# Fitting a Helical Minibinder to a Rieske Domain

Our target was a Rieske domain-containing protein, with this sequence: MARFVTVAKADSIQPGQMIKVEIDNLPVAVANVGGAFHAFDDTCTHEDCSLAEGELARTVVTCPCHFAEFDIRTGAVLAPPATVPLKVYPVRVQGNDLQVEF

We started from this 92-residue minibinder: GEEEMLASLSPEDRAALAFEIGIPGVARILREDRELVEEGRLSLKEAARLMREIREELRAEAERTGLPIEETEEKQMALAHYIRMAAKRAAQ

Predicted complex (target, then binder):
């Protein structure tokens, strides 16, 4: 059953930054895009590489290994070699608590 | 000829030259940043930018020639590997 999990203080992630957190021992990336937060699987769907260690440009994350690109709002693949979308998770902010529905 | 010229280059140089010969737009992009790649100063941000530009040129070339986009997949992987290796060398 899905639940909201507090993963960080919202002000600890500046616009343009992303971090890796763990929820139930699974890596999840959280990005701040212009004050809007997005949560998505941290593991690239092409190879086992951390997306939080890649590049974020607006709403596009680029995997550092082979430069697959994903839209972090929807999980859609925007550039190969990935062919499977990311799972994305709802996010909310309550006070200064950034929460991910997992 | 071209085959003899390619055979005289190192494996790395052959791969780069083959990409330049095949698609002029990709050759231009790699030439514009050749110093960063050859001098070991290619950051992950710059590598991602290069790869994005290359993909756009490959897409445009496929549209111009009418070739299926999937024919660019092997070229994209080879170029991604080349750029990833250049960025890894810069990090060392």
């Amino acid at each position: 059953m899905a639940r909201f999990v507090t993963v960080a203080k919202a002000d600890s992630i500046q616009p343009g930054q992303m971090i890796k957190v763990e929820i139930d021992n699974l890596p999840v990336a959280v990005a701040n895009v212009g004050g809007a937060f997005h949560a998505f699987d941290d593991t690239c769907t092409h190879e086992d590489c951390s997306l939080a260690e890649g590049e974020l440009a607006r709403t596009v994350v680029t995997c550092p290994c082979h430069f697959a690109e994903f839209d972090i709002r929807t999980g859609a693949v925007l550039a190969p070699p990935a062919t499977v979308p990311l799972k994305v998770y709802p996010v909310r902010v309550q006070g200064n608590d950034l929460q991910v529905e997992f | 000829g071209e085959e003899e010229m390619l055979a005289s280059l190192s494996p790395e140089d052959r791969a780069a030259l083959a990409f330049e010969i095949g698609i002029p737009g990709v050759a231009r992009i790699l030439r514009e940043d050749r110093e960063l790649v050859e001098e070991g100063r290619l950051s992950l941000k710059e590598a991602a930018r290069l790869m994005r530009e290359i993909r756009e040129e490959l897409r445009a070339e496929a549209e111009r020639t009418g070739l299926p986009i999937e024919e660019t997949e092997e070229k994209q992987m080879a170029l991604a590997h080349y750029i990833r290796m250049a960025a890894k060398r810069a990090a060392q």

The site centered on the target's Phe67, beside a loop carrying Pro64, Cys65 and His66. Around it lay Thr62, the acidic Glu55 and Glu69, and a loop running from Ala79 to Pro81. The binder met this surface with its fourth and fifth helices.

Every structure and binding effect here was computed, and none was measured. Each step was compared with the best design so far, which I'll call the parent sequence.

## Around the target's Phe67

Carrying Met51 to Gln and Gln76 to Met, the binder was predicted to bind less well than the parent sequence. Met51 had rested against the target's Phe67, while Gln76 only grazed its Pro80. The variant could not be placed reliably, but a polar amide may have been a poorer partner for the ring.

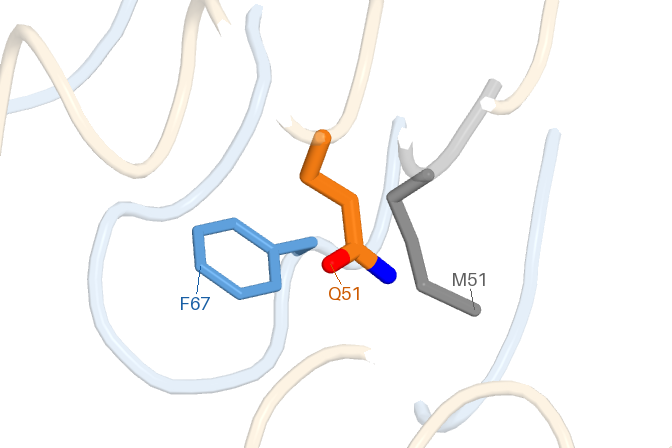
Binder edit Met51 to Gln beside target Phe67, with the old side chain gray, the new one orange and the target blue. Here and below, any dashes link polar atoms that lie close in one sampled model; the text follows the consensus of the predictions, so the two can differ.

For Ile83 to Val with Ala87 to Leu, predicted affinity went up sharply. Valine kept the contact with the target's Phe67, and leucine reached that ring where alanine had made no lasting contact. Extra hydrophobic cover was a plausible reason, although neither edit was tested alone. Both entered the parent sequence.

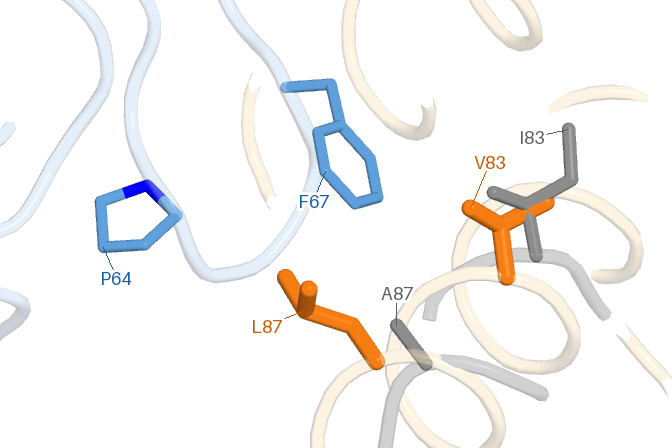
Binder edits Ile83 to Val and Ala87 to Leu, with target Pro64 and Phe67.

## Facing the target's Glu69 and His66

Following Arg55 to Gln and Ala80 to Thr, the modelled complex was much less stable, with no dependable pose. In the parent sequence, Arg55 formed a salt bridge with the target's Glu69, hydrogen-bonded to its Phe67 backbone, and lay along its Ala79 and Pro80. Glutamine lacked that charge and reach, and threonine may have crowded the target's His66, where alanine had fitted.

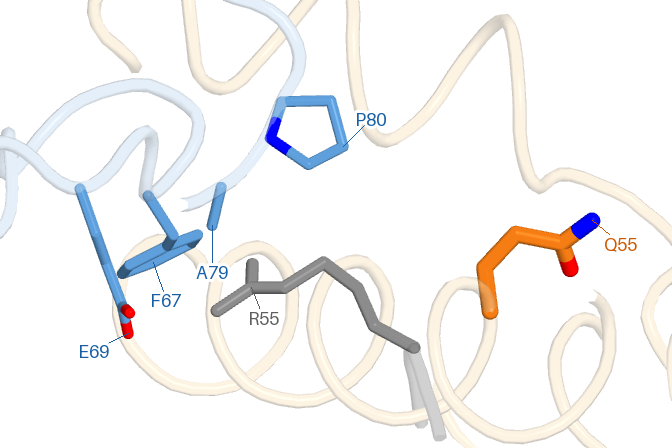
Binder edit Arg55 to Gln, overlaid on the parent pose, with target Phe67, Glu69, Ala79 and Pro80.

Introducing Arg55 to Lys and Ala80 to Gly greatly lowered predicted affinity, and again the placement was uncertain. Lysine kept the charge but lacked arginine's flat, hydrogen-bonding head. Glycine removed the methyl group that touched the target's His66, and may also have loosened the helix.

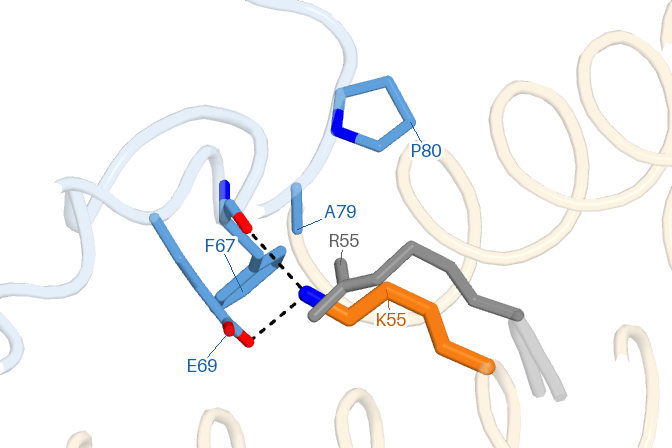
Binder edit Arg55 to Lys, with target Phe67, Glu69, Ala79 and Pro80.

## Along the target's proline-bearing loops

After Leu44 to Ile and Ala80 to Gln, the binder was expected to bind more loosely. Isoleucine kept leucine's contacts with the target's Gly54, Glu55 and Pro64. Gln80, however, only brushed the target around His66, and the binder's Met77 came away from the target's His66 and Pro81. Despite contacts gained elsewhere, this suggested that glutamine was too long for the space.

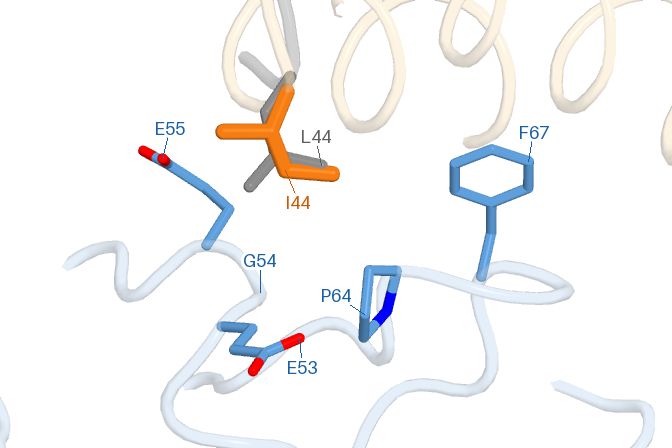
Binder edit Leu44 to Ile, with target Gly54, Glu55 and Pro64.

The next step paired Arg55 to Tyr with Arg84 to Gln, and its computed effect was strongly unfavorable. Tyrosine still lay on the target's Ala79 and Pro80, but lost the salt bridge and backbone hydrogen bond. Gln84 traded packing against the target's Cys65 and Phe67 for hydrogen bonds to its Pro64 and Cys65 backbone, while binder His81 bonded to target His66. The new bonds apparently did not repay the losses.

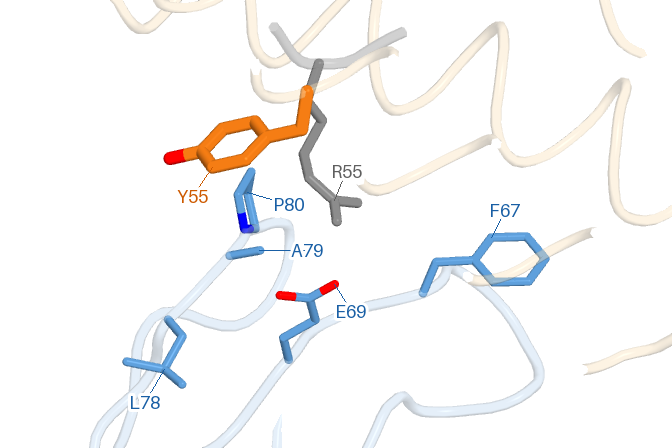
Binder edit Arg55 to Tyr, with target Phe67, Glu69, Ala79 and Pro80.

Carrying Leu44 to Met and Ala48 to Met, the binder was severely impaired in predicted binding. Met44 kept the target's Pro64 and reached its Phe67, but left its Gly54 and Glu55. Met48 added the target's Glu55 to the existing Thr62 contact. These contacts did not readily explain so large a drop.

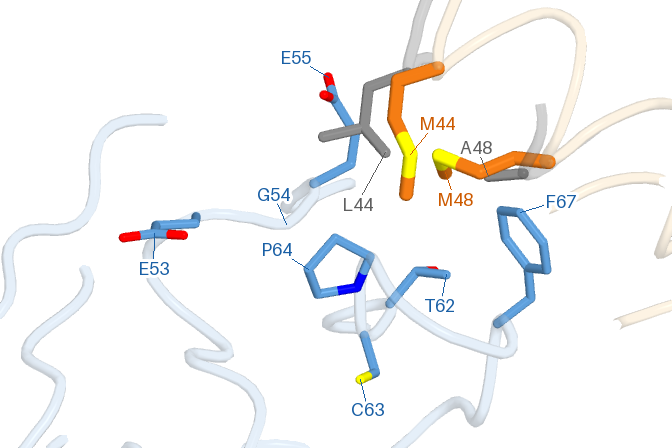
Binder edits Leu44 to Met and Ala48 to Met, with target Gly54, Glu55, Thr62, Pro64 and Phe67.

## Between the acidic edge and the aromatic center

With Lys45 to Met and Val83 to Ala, predicted affinity fell steeply, and no trustworthy pose emerged. Lys45 had lain against the target's Glu55, and Val83 against its Phe67. Removing a positive charge near the acid, trimming the cover over the ring, or both could have been responsible.

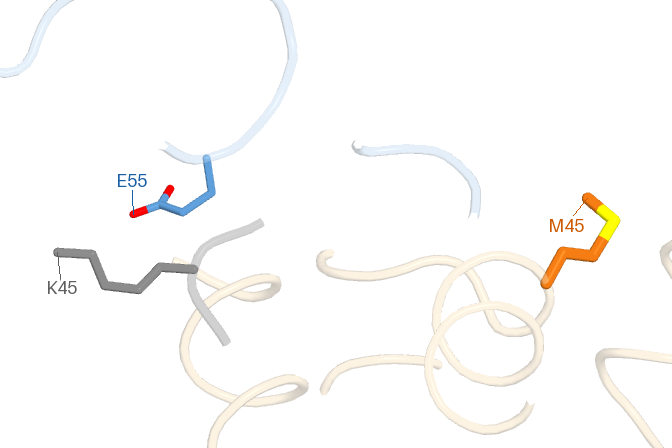
Binder edit Lys45 to Met, overlaid on the parent pose, with target Glu55.

Following Lys45 to Ala and Arg52 to Lys, the complex was computed to be less stable. Ala45 scarcely reached the target's Glu55, and Arg52's salt bridge with the target's Glu69 dwindled to a glancing touch from lysine. A weaker hold on these acids was the likely cost.

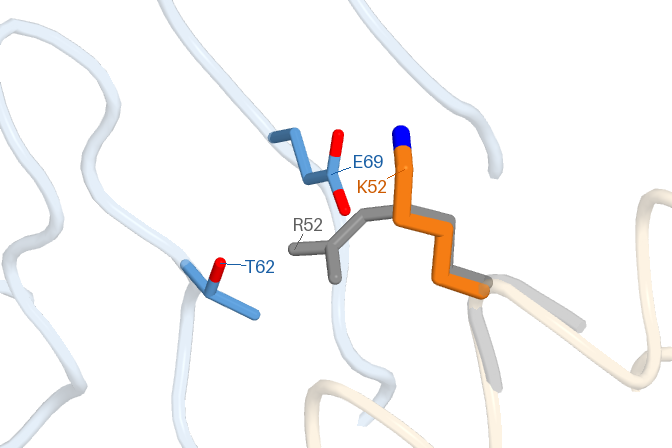
Binder edit Arg52 to Lys, with target Thr62 and Glu69.

Introducing Lys45 to Arg and Ala80 to Tyr sharply lowered the expected affinity and left the pose unresolved. Arginine preserved the charge beside the target's Glu55, so suspicion fell on the bulky tyrosine, where alanine had sat against the target's His66. The pairing could not prove it.

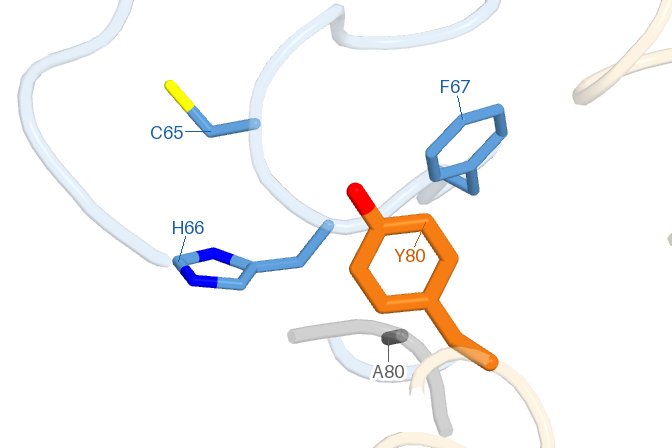
Binder edit Ala80 to Tyr, with target Cys65, His66 and Phe67.

After Lys45 to Ile and Leu87 to Lys, the prediction was for far looser binding, without a reliable structure. The edits put a hydrocarbon beside the target's acidic Glu55 and a charge beside its Phe67, plausibly a mismatch in both places.

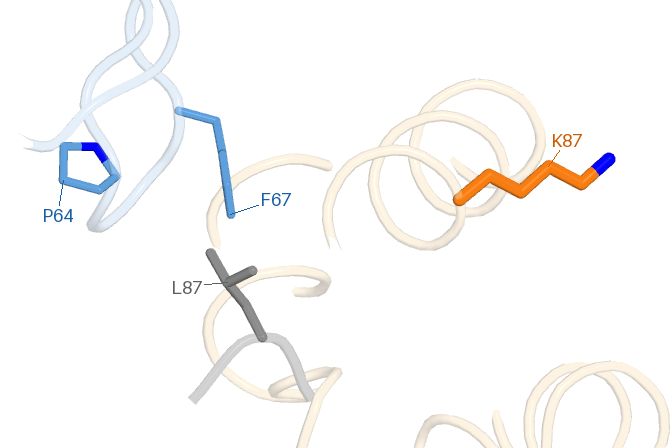
Binder edit Leu87 to Lys, overlaid on the parent pose, with target Pro64 and Phe67.

## Across the binder's two contact helices

For Ala48 to Asn with Arg55 to Asp, the modelled effect was highly unfavorable, and the binder found no clear position. Aspartate would probably have repelled the target's Glu69, formerly arginine's partner. Asparagine also added polar bulk where alanine had met the target's Thr62.

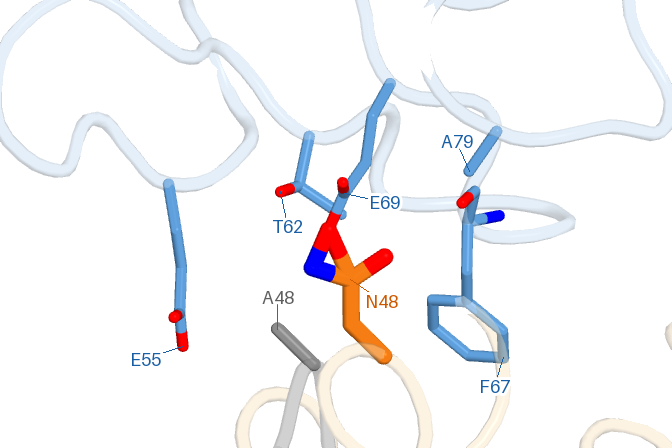
Binder edit Ala48 to Asn, with target Glu55, Thr62, Phe67 and Glu69.

Carrying Ala80 to Pro and Val83 to Ala, the binder fared far worse in predicted binding and could not be placed with confidence. Proline, lacking a backbone amide hydrogen, may have distorted the helix facing the target's His66, while alanine offered its Phe67 less surface.

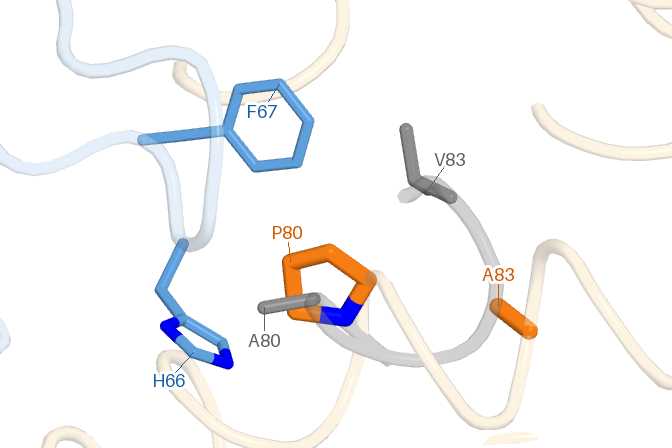
Binder edits Ala80 to Pro and Val83 to Ala, overlaid on the parent pose, with target His66 and Phe67.

Predicted affinity for the variant with Arg55 to Leu and Arg84 to Lys went far down, and its pose was uncertain. Leucine could not reproduce arginine's polar bonds to the target's Glu69 and Phe67 backbone. Lysine may also have fitted less well against the target's Cys65 and Phe67.

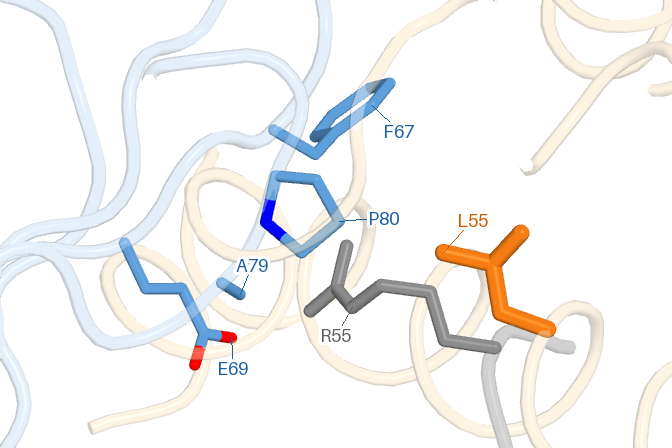
Binder edit Arg55 to Leu, overlaid on the parent pose, with target Phe67, Glu69, Ala79 and Pro80.

Following Asp33 to Asn and Leu44 to Ile, the modelled complex was more stable, and both edits joined the parent sequence. Binder position 33 had no lasting target contact before or after. Ile44 retained the target's Gly54, Glu55 and Pro64, and binder Ala48 now also touched that Glu55. A subtle reseating was possible, but the contacts did not settle which edit helped. The result also pointed to Gln80 as the burden when Ile44 was tried earlier.

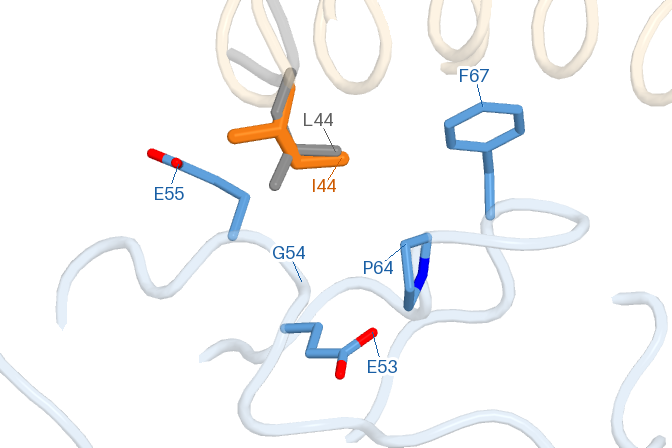
Binder edit Leu44 to Ile, with target Gly54, Glu55 and Pro64.

## From the target's Pro64 to its Phe67

Introducing Val83 to Asn and Arg84 to Met greatly reduced computed affinity, leaving no dependable pose. Asparagine put a polar group where valine had covered the target's Phe67, and methionine replaced the charged side chain lying on its Cys65. Either could have mattered.

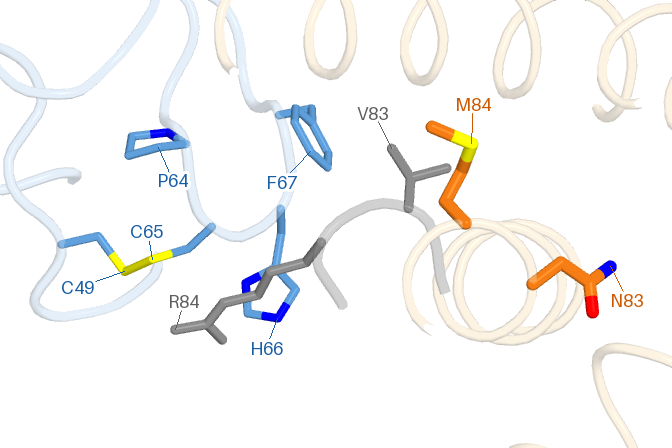
Binder edits Val83 to Asn and Arg84 to Met, overlaid on the parent pose, with target Pro64, Cys65, His66 and Phe67.

After Met51 to Phe and Met77 to Glu, the binder was expected to hold much more loosely, and its placement was unclear. A rigid ring may have fitted the target's Phe67 less well than flexible methionine. Glutamate brought a charge, probably costly to bury, where Met77 had nestled against the target's His66 and Pro81.

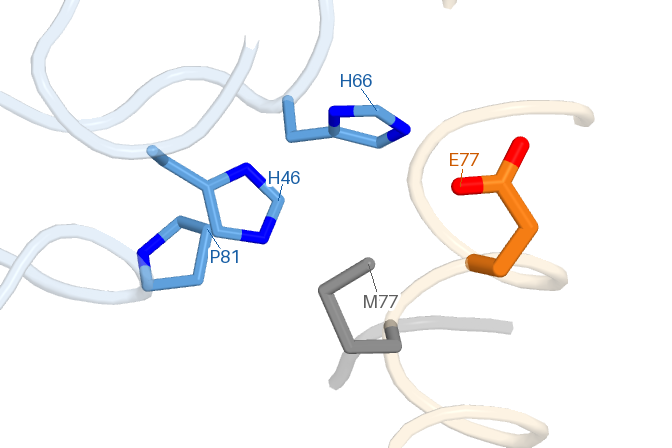
Binder edit Met77 to Glu, overlaid on the parent pose, with target His46, His66 and Pro81.

The step combining Met51 to Trp and Arg55 to Tyr was predicted to be very unfavorable. With no reliable structure, we could only infer that tryptophan crowded the target's Phe67, while tyrosine again had no charge to offer its Glu69.

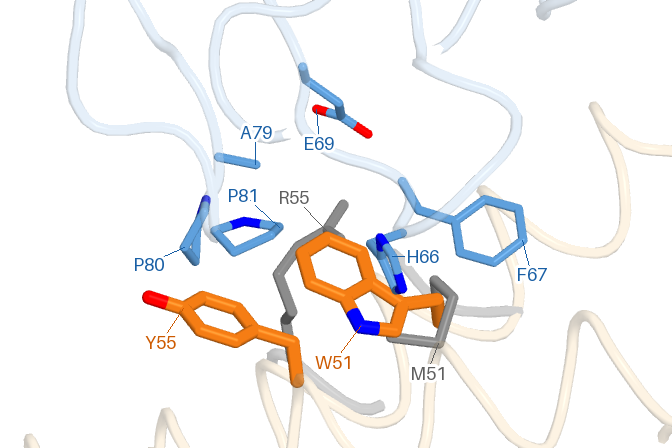
Binder edits Met51 to Trp and Arg55 to Tyr, overlaid on the parent pose, with target His66, Phe67, Glu69 and Pro80.

Carrying Ile44 to Asn and Arg84 to Trp, the binder was badly impaired in modelled binding, and its pose shifted. Asn44 left the target's Gly54 and Glu55 and hydrogen-bonded to its Glu53. Trp84 exchanged the target's Cys65 for its Phe67 and a hydrogen bond to its Pro64 backbone. Other contacts appeared too, but the binder's Arg52, Arg55 and Leu87 lost the target's Glu69, Pro80 and Phe67, respectively, which probably outweighed the gains.

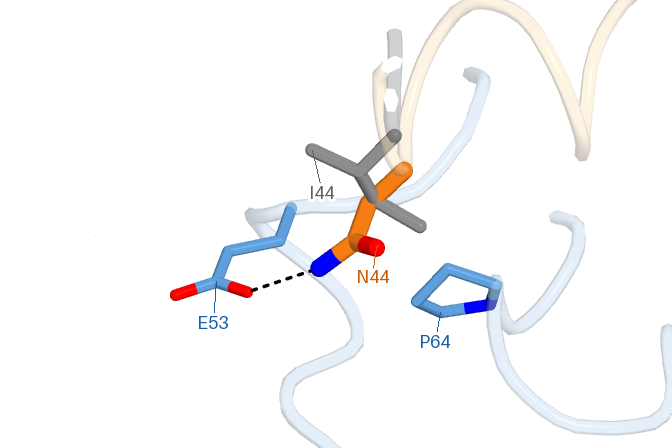
Binder edit Ile44 to Asn, with the old binder overlaid on the new pose, beside target Glu53 and Pro64.

## The whole interface

The best design carried Asp33 to Asn, Leu44 to Ile, Ile83 to Val and Ala87 to Leu. It was predicted to bind far better than the start, through a confidently modelled interface.

Its sequence was: GEEEMLASLSPEDRAALAFEIGIPGVARILRENRELVEEGRLSIKEAARLMREIREELRAEAERTGLPIEETEEKQMALAHYVRMALKRAAQ

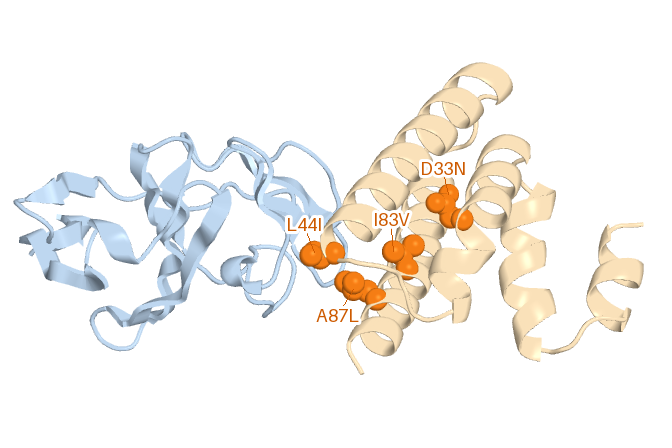
The final complex, with the target pale blue, the binder pale orange and side chains that differ from the start as orange spheres.

So what did this target want? Because edits came in pairs, each single-position preference remained an inference. The predictions favored a hydrophobic cradle for the target's Phe67, built from the binder's Ala47, Met51, Val83 and Leu87. They favored arginines at binder positions 52 and 55 facing the target's Glu69, with Arg55 also bonding to its backbone. Around that center, they favored small alanines at 48 and 80, a branched hydrophobic residue at 44, methionine at 77, and long, positive side chains at 45 and 84.

The predictions went against polar or charged groups in the cradle, large rings at 51, bulk at 48 or 80, and helix breakers at 80. Every variant that replaced the binder's Arg55 was predicted to bind far worse, even one that kept its charge.